# Fitting a minibinder to an Hsp20 surface

The surface this binder covers is mostly β-strand, with adjoining loops and a mixture of aromatic, polar and charged side chains. It belongs to an Hsp20/alpha crystallin family protein from Candidatus Lokiarchaeota.

Target sequence: MALVENEKSKAMQESKTKEEQDEVYYRVFPDMRRRINYEDKKIFIEVSLPGVKKENITLKVLPTWFHLIGRRGHMEYSANQAFGAEVVPEKTKAKYDNGLLEITAYIRDPMDDAKEISL

The 92-residue starting minibinder: GKYLLRVRFSVYEEDEDDDDDDDDDNKRWYAEVPIEVIEDEIPEEANTLELELDNGDTVTVKLHLLRDDGELIAAVEPEDPNLVADAELEPL

Structure prediction before any mutation:
């Protein structure tokens, strides 16, 4: 007996979710605060998402910017913001509590990827 | 496809501040500009744009675009390092 994942089922589910998307009447930029600790090469971002449930938050971090969506009924908080520096997405941390999203990003050290060439 | 690029600018906020800017230091400026993105190609190089703010000033930014599962996402990077910008694309 073997379990087989079916690609057709995934495609059908994706199609259904597209049709069930709630109407968004209001898209707003959330309130934010940002500070940088240059010695530790850390960027701290606080995002106010009042009334947004944790499961309705999407946060995606790229090397130079992040993508954030938070839905609350017919309202959607949306932000796409450049860090102003290259960060390491895999190290980025986020914490959400009582309508406050706290993001800690770490500025990339390019020498970590350096290759030493033998002569 | 055609989109409305919406951007909110604010100043970078310093740390300790004894300023208690209770109300009038919370400055924000907005810009909206229609853009067209050719569906088969996302620009490999960030485009430099000049945006006119709602206060009449102009700021220069770099526009970054990418697709995530077919969704076009944009970020805006101001040339002025003291500015923070949030961006969103709205399909037209």

Every structure and binding effect here is computed rather than measured. Each variant adds substitutions to the baseline, the best binder so far, and is compared with it.

## The binder's loops and outer strands

How would a binder carrying Tyr12→Asp + Arg28→Lys + Asp68→Gln + Ala87→Trp fare against the target?

Prediction: Likely far worse than the baseline. Originally, Tyr12 rests against target Arg34, Arg35 and Ile36, Arg28 and Asp68 form salt bridges, and Ala87 pairs backbones with target Asn80. The variant cannot be placed reliably, so the cause is unclear.

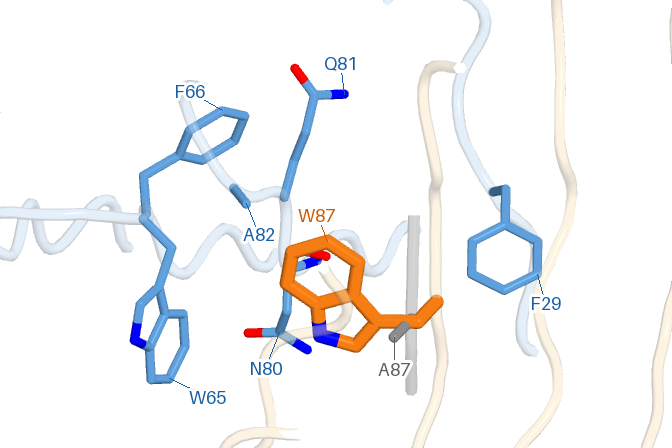
Ala87→Trp overlaid near target Trp65 and Asn80, with the old side chain gray, the new one orange and target residues blue. Here and below, any dashes link polar atoms that lie close in one sampled model; only those that persist from model to model count as bonds in the text.

Does Val7→Ile + Arg8→Gln gain affinity?

Prediction: No, it reduces affinity. Position 7 hardly reaches the target either way. Gln8 still meets target Phe29 but lacks arginine's hydrogen bonds to the target backbone at Phe29 and Pro30, a plausible cost.

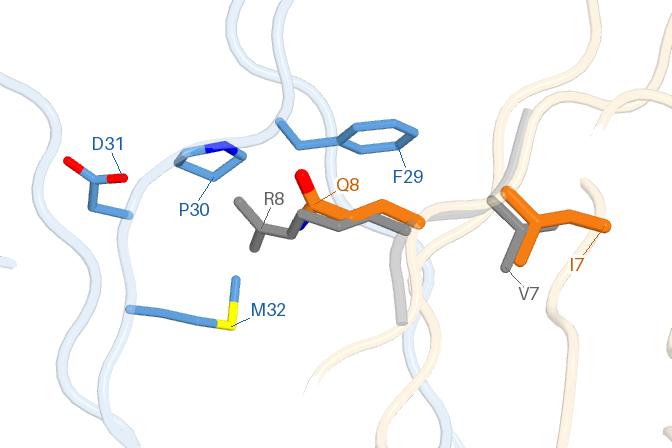
Val7→Ile + Arg8→Gln beside target Phe29 and Pro30.

How does Arg28→Tyr + Glu88→Ile change affinity?

Prediction: Probably raises it, and this variant becomes the baseline. Tyr28 trades a salt bridge to target Asp31 for hydrogen bonds to that residue and the target's Met32 backbone. Ile88 gives up a salt bridge to target Arg27 but adds packing against target Val28 and Ser78. Removing a negative charge near target Glu76 may also help.

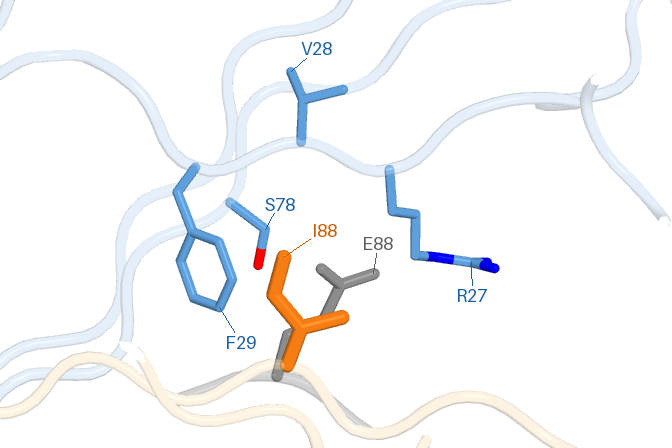
Glu88→Ile among target Arg27, Val28, Phe29 and Ser78.

Will the target be bound less tightly after Arg8→Gln + Tyr30→Ile?

Prediction: Yes, much less tightly. Position 30 only grazes target Phe29 before and after. Gln8 again drops the bond to the target's Pro30 backbone, and the binder shifts, losing Tyr28's hydrogen bonds too.

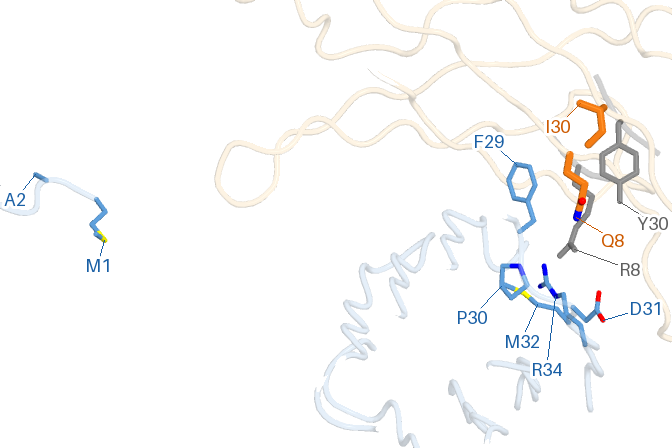
Arg8→Gln + Tyr30→Ile near target Phe29, Pro30 and Asp31.

Would you expect Arg8→Ala + Asp15→Glu + Asp86→Phe + Ile88→Leu to loosen the binder's hold?

Prediction: Yes, severely. No dependable binding arrangement emerges. Arg8, Asp86 and Ile88 all contact target Phe29 in the baseline, so replacing them together may dismantle that cluster.

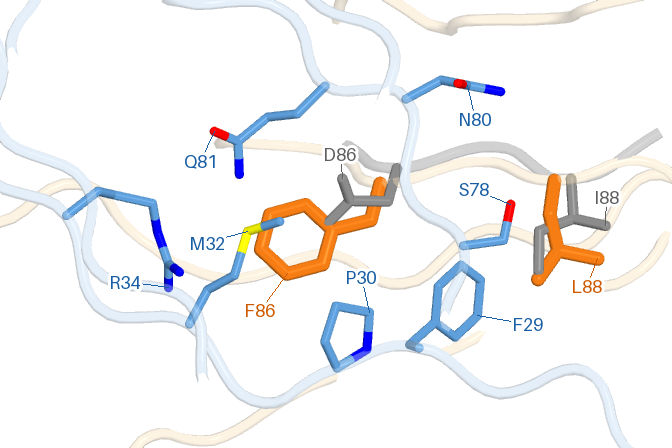
Asp86→Phe + Ile88→Leu near target Phe29, Met32 and Gln81.

## The face around target Trp65 and His67

How does Glu13→Asp + Leu66→Phe + Ile73→His + Asp86→Asn alter the interaction?

Prediction: Its strength is essentially unaltered, and the baseline stays. Phe66 extends to target His67 and Asn80, while His73 leaves target Trp65. Asn86 bonds to the target backbone instead of target Gln81, and position 13 stays peripheral. Gains and losses may cancel.

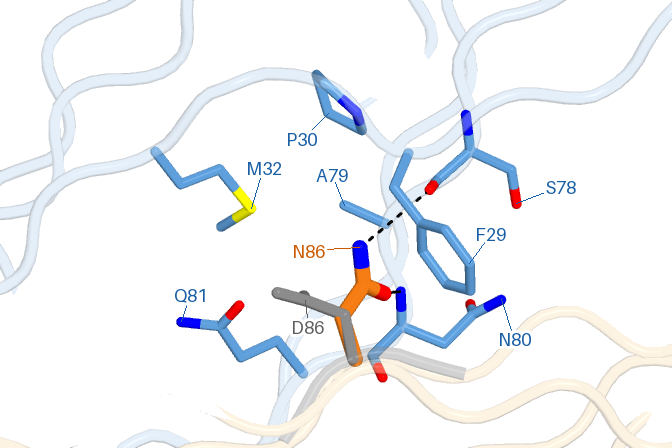
Asp86→Asn beside target Ser78, Asn80 and Gln81.

How would the binder fare with Asp18→Glu + Leu66→Phe + Ile73→Phe + Ala75→Leu?

Prediction: Likely better than the baseline, and all four substitutions carry forward. Phe66 adds target His67 and Asn80 to its contacts, Phe73 exchanges target Trp65 for Ile69, and Leu75 reaches beyond target Trp65 to Asn80 and Gln81. Glu18 makes no lasting contact.

Larger hydrophobic side chains plausibly cover this face more fully. As the binder shifts, its Asp68 also gains a hydrogen bond to target His67, and its Glu71 a salt bridge to target Arg71.

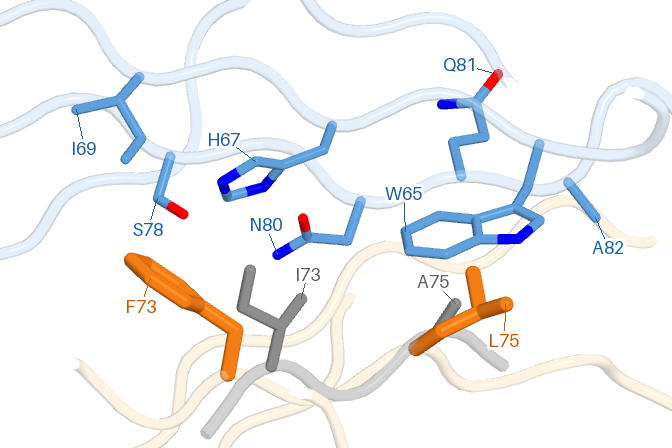
Ile73→Phe + Ala75→Leu beside target Trp65, His67, Ile69 and Asn80.

## The rim and the strand at target Asn80

Does Asp20→Glu + Glu90→Asp gain affinity?

Prediction: No, affinity is about unchanged. Position 20 has no stable partner. The shorter Asp90 loses the salt bridge to target Arg27, but a new bond from the binder's Leu89 backbone to that arginine may compensate.

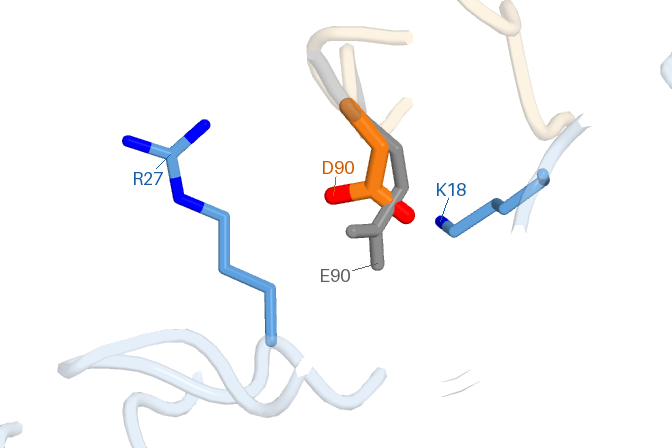
Glu90→Asp near target Lys18 and Arg27.

What does Asp15→Gly + Ala74→Phe do to affinity?

Prediction: Probably lowers it. Gly15 loses contact with target Asn37. Phe74 leans on target Asn80 without the backbone hydrogen bond that alanine makes, and binder Phe66 loses some packing, suggesting that the added bulk unsettles its neighbours.

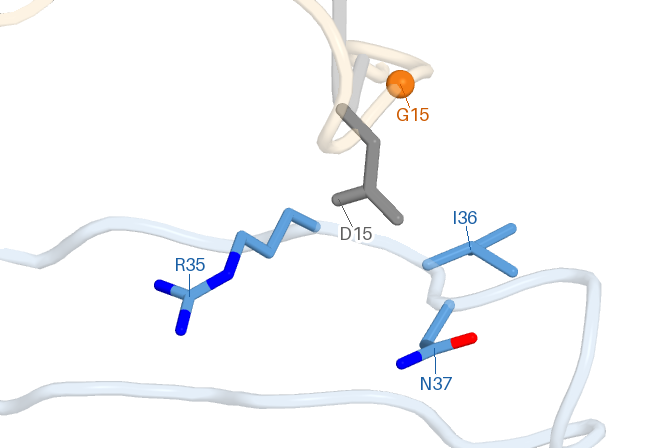
Asp15→Gly beside target Arg35, Ile36 and Asn37.

Will the target be held less tightly after Phe73→Val + Asp86→Glu?

Prediction: Yes, far less tightly. Val73 no longer reaches target Ile69. Glu86 gains a salt bridge to target Arg34 but loses the bond to the target's Asn80 backbone, and binder Phe66 covers less. Close fit may matter more here than another charge pair.

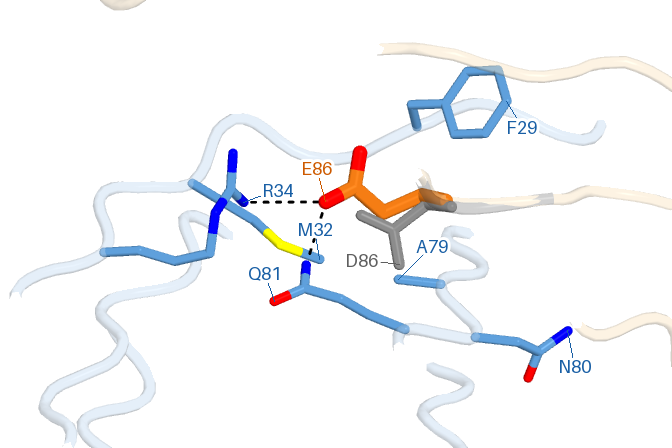
Asp86→Glu among target Phe29, Arg34, Asn80 and Gln81.

Should Asn26→Met + Asp86→Thr loosen the hold?

Prediction: No, the hold is about the same. Met26 gives up a hydrogen bond to the target's Met32 backbone. Thr86 keeps target Phe29 and Gln81 as partners without bonding to the target's Asn80 backbone, so that bond appears dispensable.

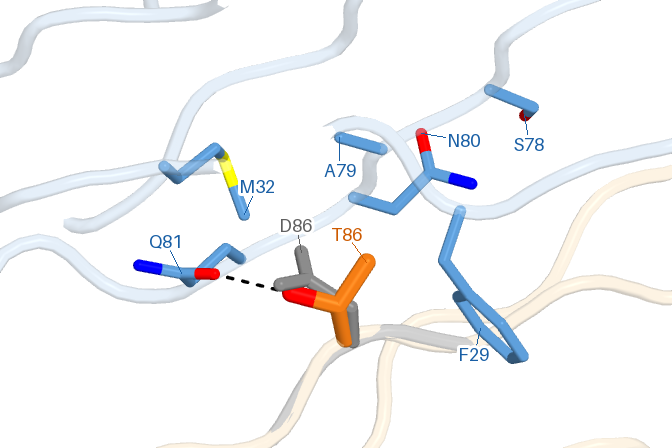
Asp86→Thr near target Phe29, Met32 and Gln81.

How does Phe73→Ile + Val84→Gln affect the interaction?

Prediction: It stays about as strong, and the baseline is kept. Ile73 retains target His67 and swaps target Ile69 for Trp65 and Asn80. Gln84 turns packing against target Gln81 into a hydrogen bond. A ring at position 73 seems optional in this combination.

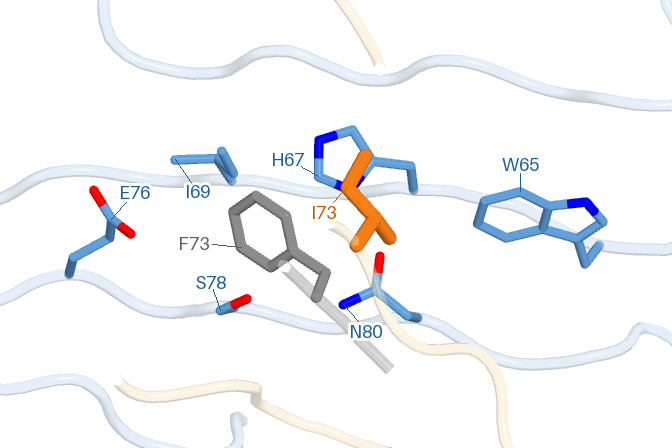
Phe73→Ile beside target Trp65, His67, Ile69 and Asn80.

## From the target's Phe29 loop across the sheet

Were the binder to carry Arg8→Tyr + Ala74→Leu, how would it fare?

Prediction: Likely far worse than the baseline. Tyr8 lets go of target Phe29 and Pro30, and Leu74 loses the backbone bond to target Asn80. The binder shifts and its Arg6 disengages too, so the damage seems to spread.

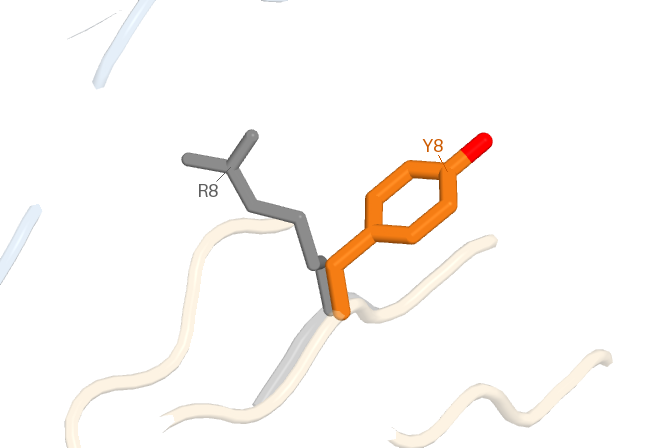
Close-up of the binder's Arg8→Tyr substitution.

Is Asp15→Gln + Asp24→Glu + Asn26→Trp + Phe66→Thr a gain-of-affinity combination?

Prediction: No, it sharply reduces affinity. Gln15 only brushes target Asn37, Glu24 loses the salt bridge to target Arg33, and Trp26 lies against that arginine instead of bonding to the target backbone. The small Thr66 keeps only target Trp65. Any of these losses could contribute.

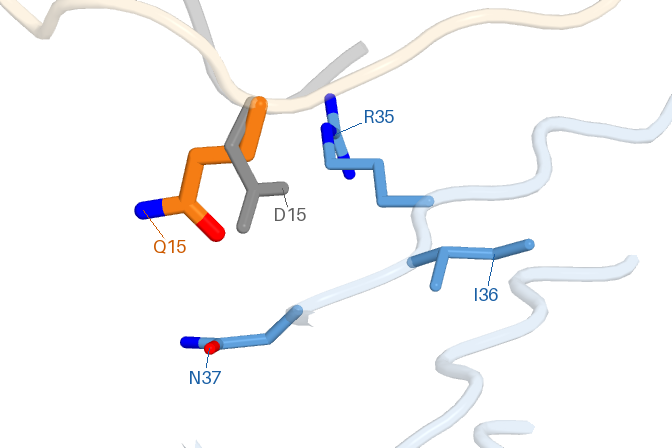
Asp15→Gln near target Arg35, Ile36 and Asn37.

How does Arg6→Trp + Arg8→Trp + Asp68→Tyr + Phe73→Ser change affinity?

Prediction: Probably lowers it greatly. The modelled complex is too uncertain to read new contacts from. The substitutions remove arginines that bond to the target backbone, the acid paired with target Lys60, and the ring over target His67 and Ile69.

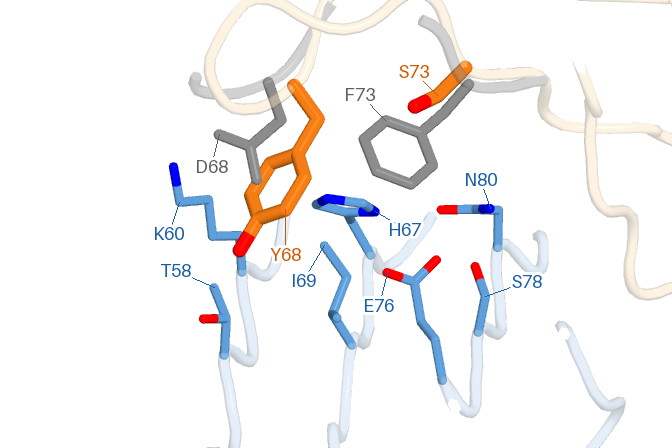
Asp68→Tyr + Phe73→Ser overlaid near target Lys60, His67 and Ile69.

Will binding be less tight after His64→Tyr + Phe66→Tyr + Phe73→Leu + Asp86→Asn?

Prediction: No, about equally tight, so the baseline stays. Tyr64 has no steady partner, Tyr66 hydrogen-bonds to target Trp65 and Asn80, and Leu73 keeps target His67. Asn86 again bonds to the target backbone, suggesting that this position needs no charge.

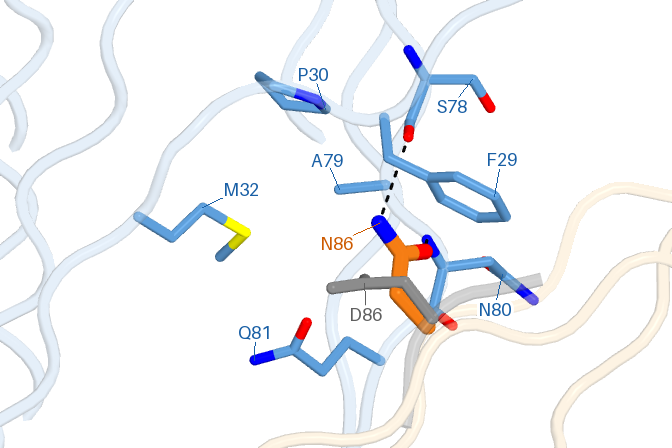
Asp86→Asn among target Phe29, Ser78, Ala79 and Asn80.

Would you expect Glu13→Gln + Tyr28→Trp + Asp86→Glu + Leu89→Gln to loosen the hold?

Prediction: Yes, greatly. Positions 13, 28 and 89 make only glancing contacts in the baseline and gain nothing firm. Glu86 keeps target Phe29 but loses aspartate's hydrogen bonds, again hinting that glutamate is too long.

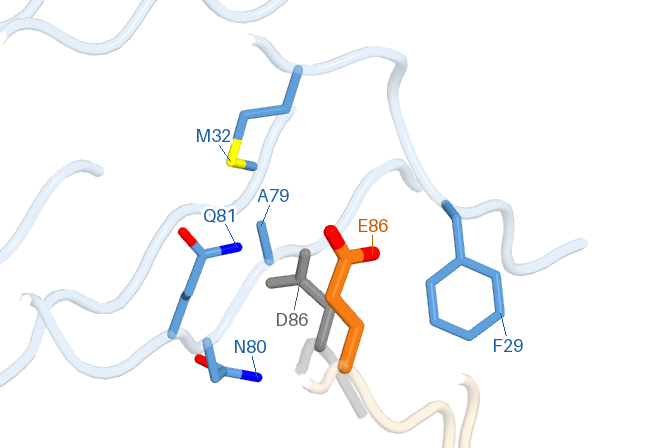
Asp86→Glu beside target Phe29, Asn80 and Gln81.

## The whole interface

The best design carries Asp18→Glu + Arg28→Tyr + Leu66→Phe + Ile73→Phe + Ala75→Leu + Glu88→Ile and is predicted to bind far better than the start.

Its sequence: GKYLLRVRFSVYEEDEDEDDDDDDDNKYWYAEVPIEVIEDEIPEEANTLELELDNGDTVTVKLHLFRDDGELFALVEPEDPNLVADAILEPL

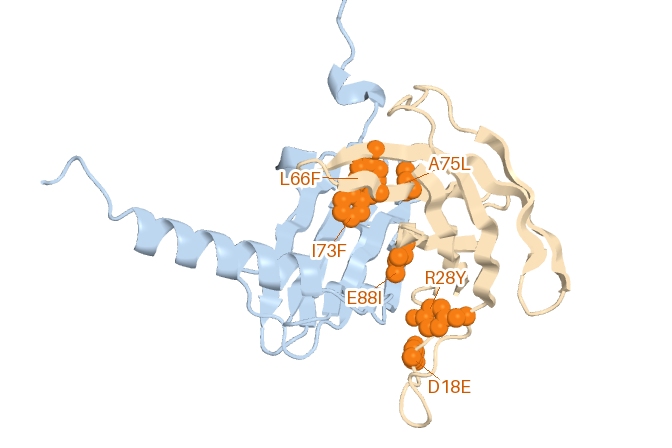
The final complex, with the target pale blue, the binder pale orange and side chains that differ from the start as orange spheres.

Substitutions always arrive in groups, so the preferences of single positions are inferences. Around target Phe29, the predictions favor binder arginines at 6 and 8 that bond to exposed backbone, and a hydrophobic residue such as isoleucine at 88. Binder position 86 suits a compact polar side chain: aspartate, asparagine or threonine.

Over target Trp65 and His67, they favor an aromatic ring at binder position 66, a sizeable hydrophobic residue at 73 and leucine at 75, with Asp68 facing target Lys60. They argue against replacing the binder's Arg8, enlarging its Ala74, putting glutamate or phenylalanine at 86, or leaving small side chains at 66 and 73.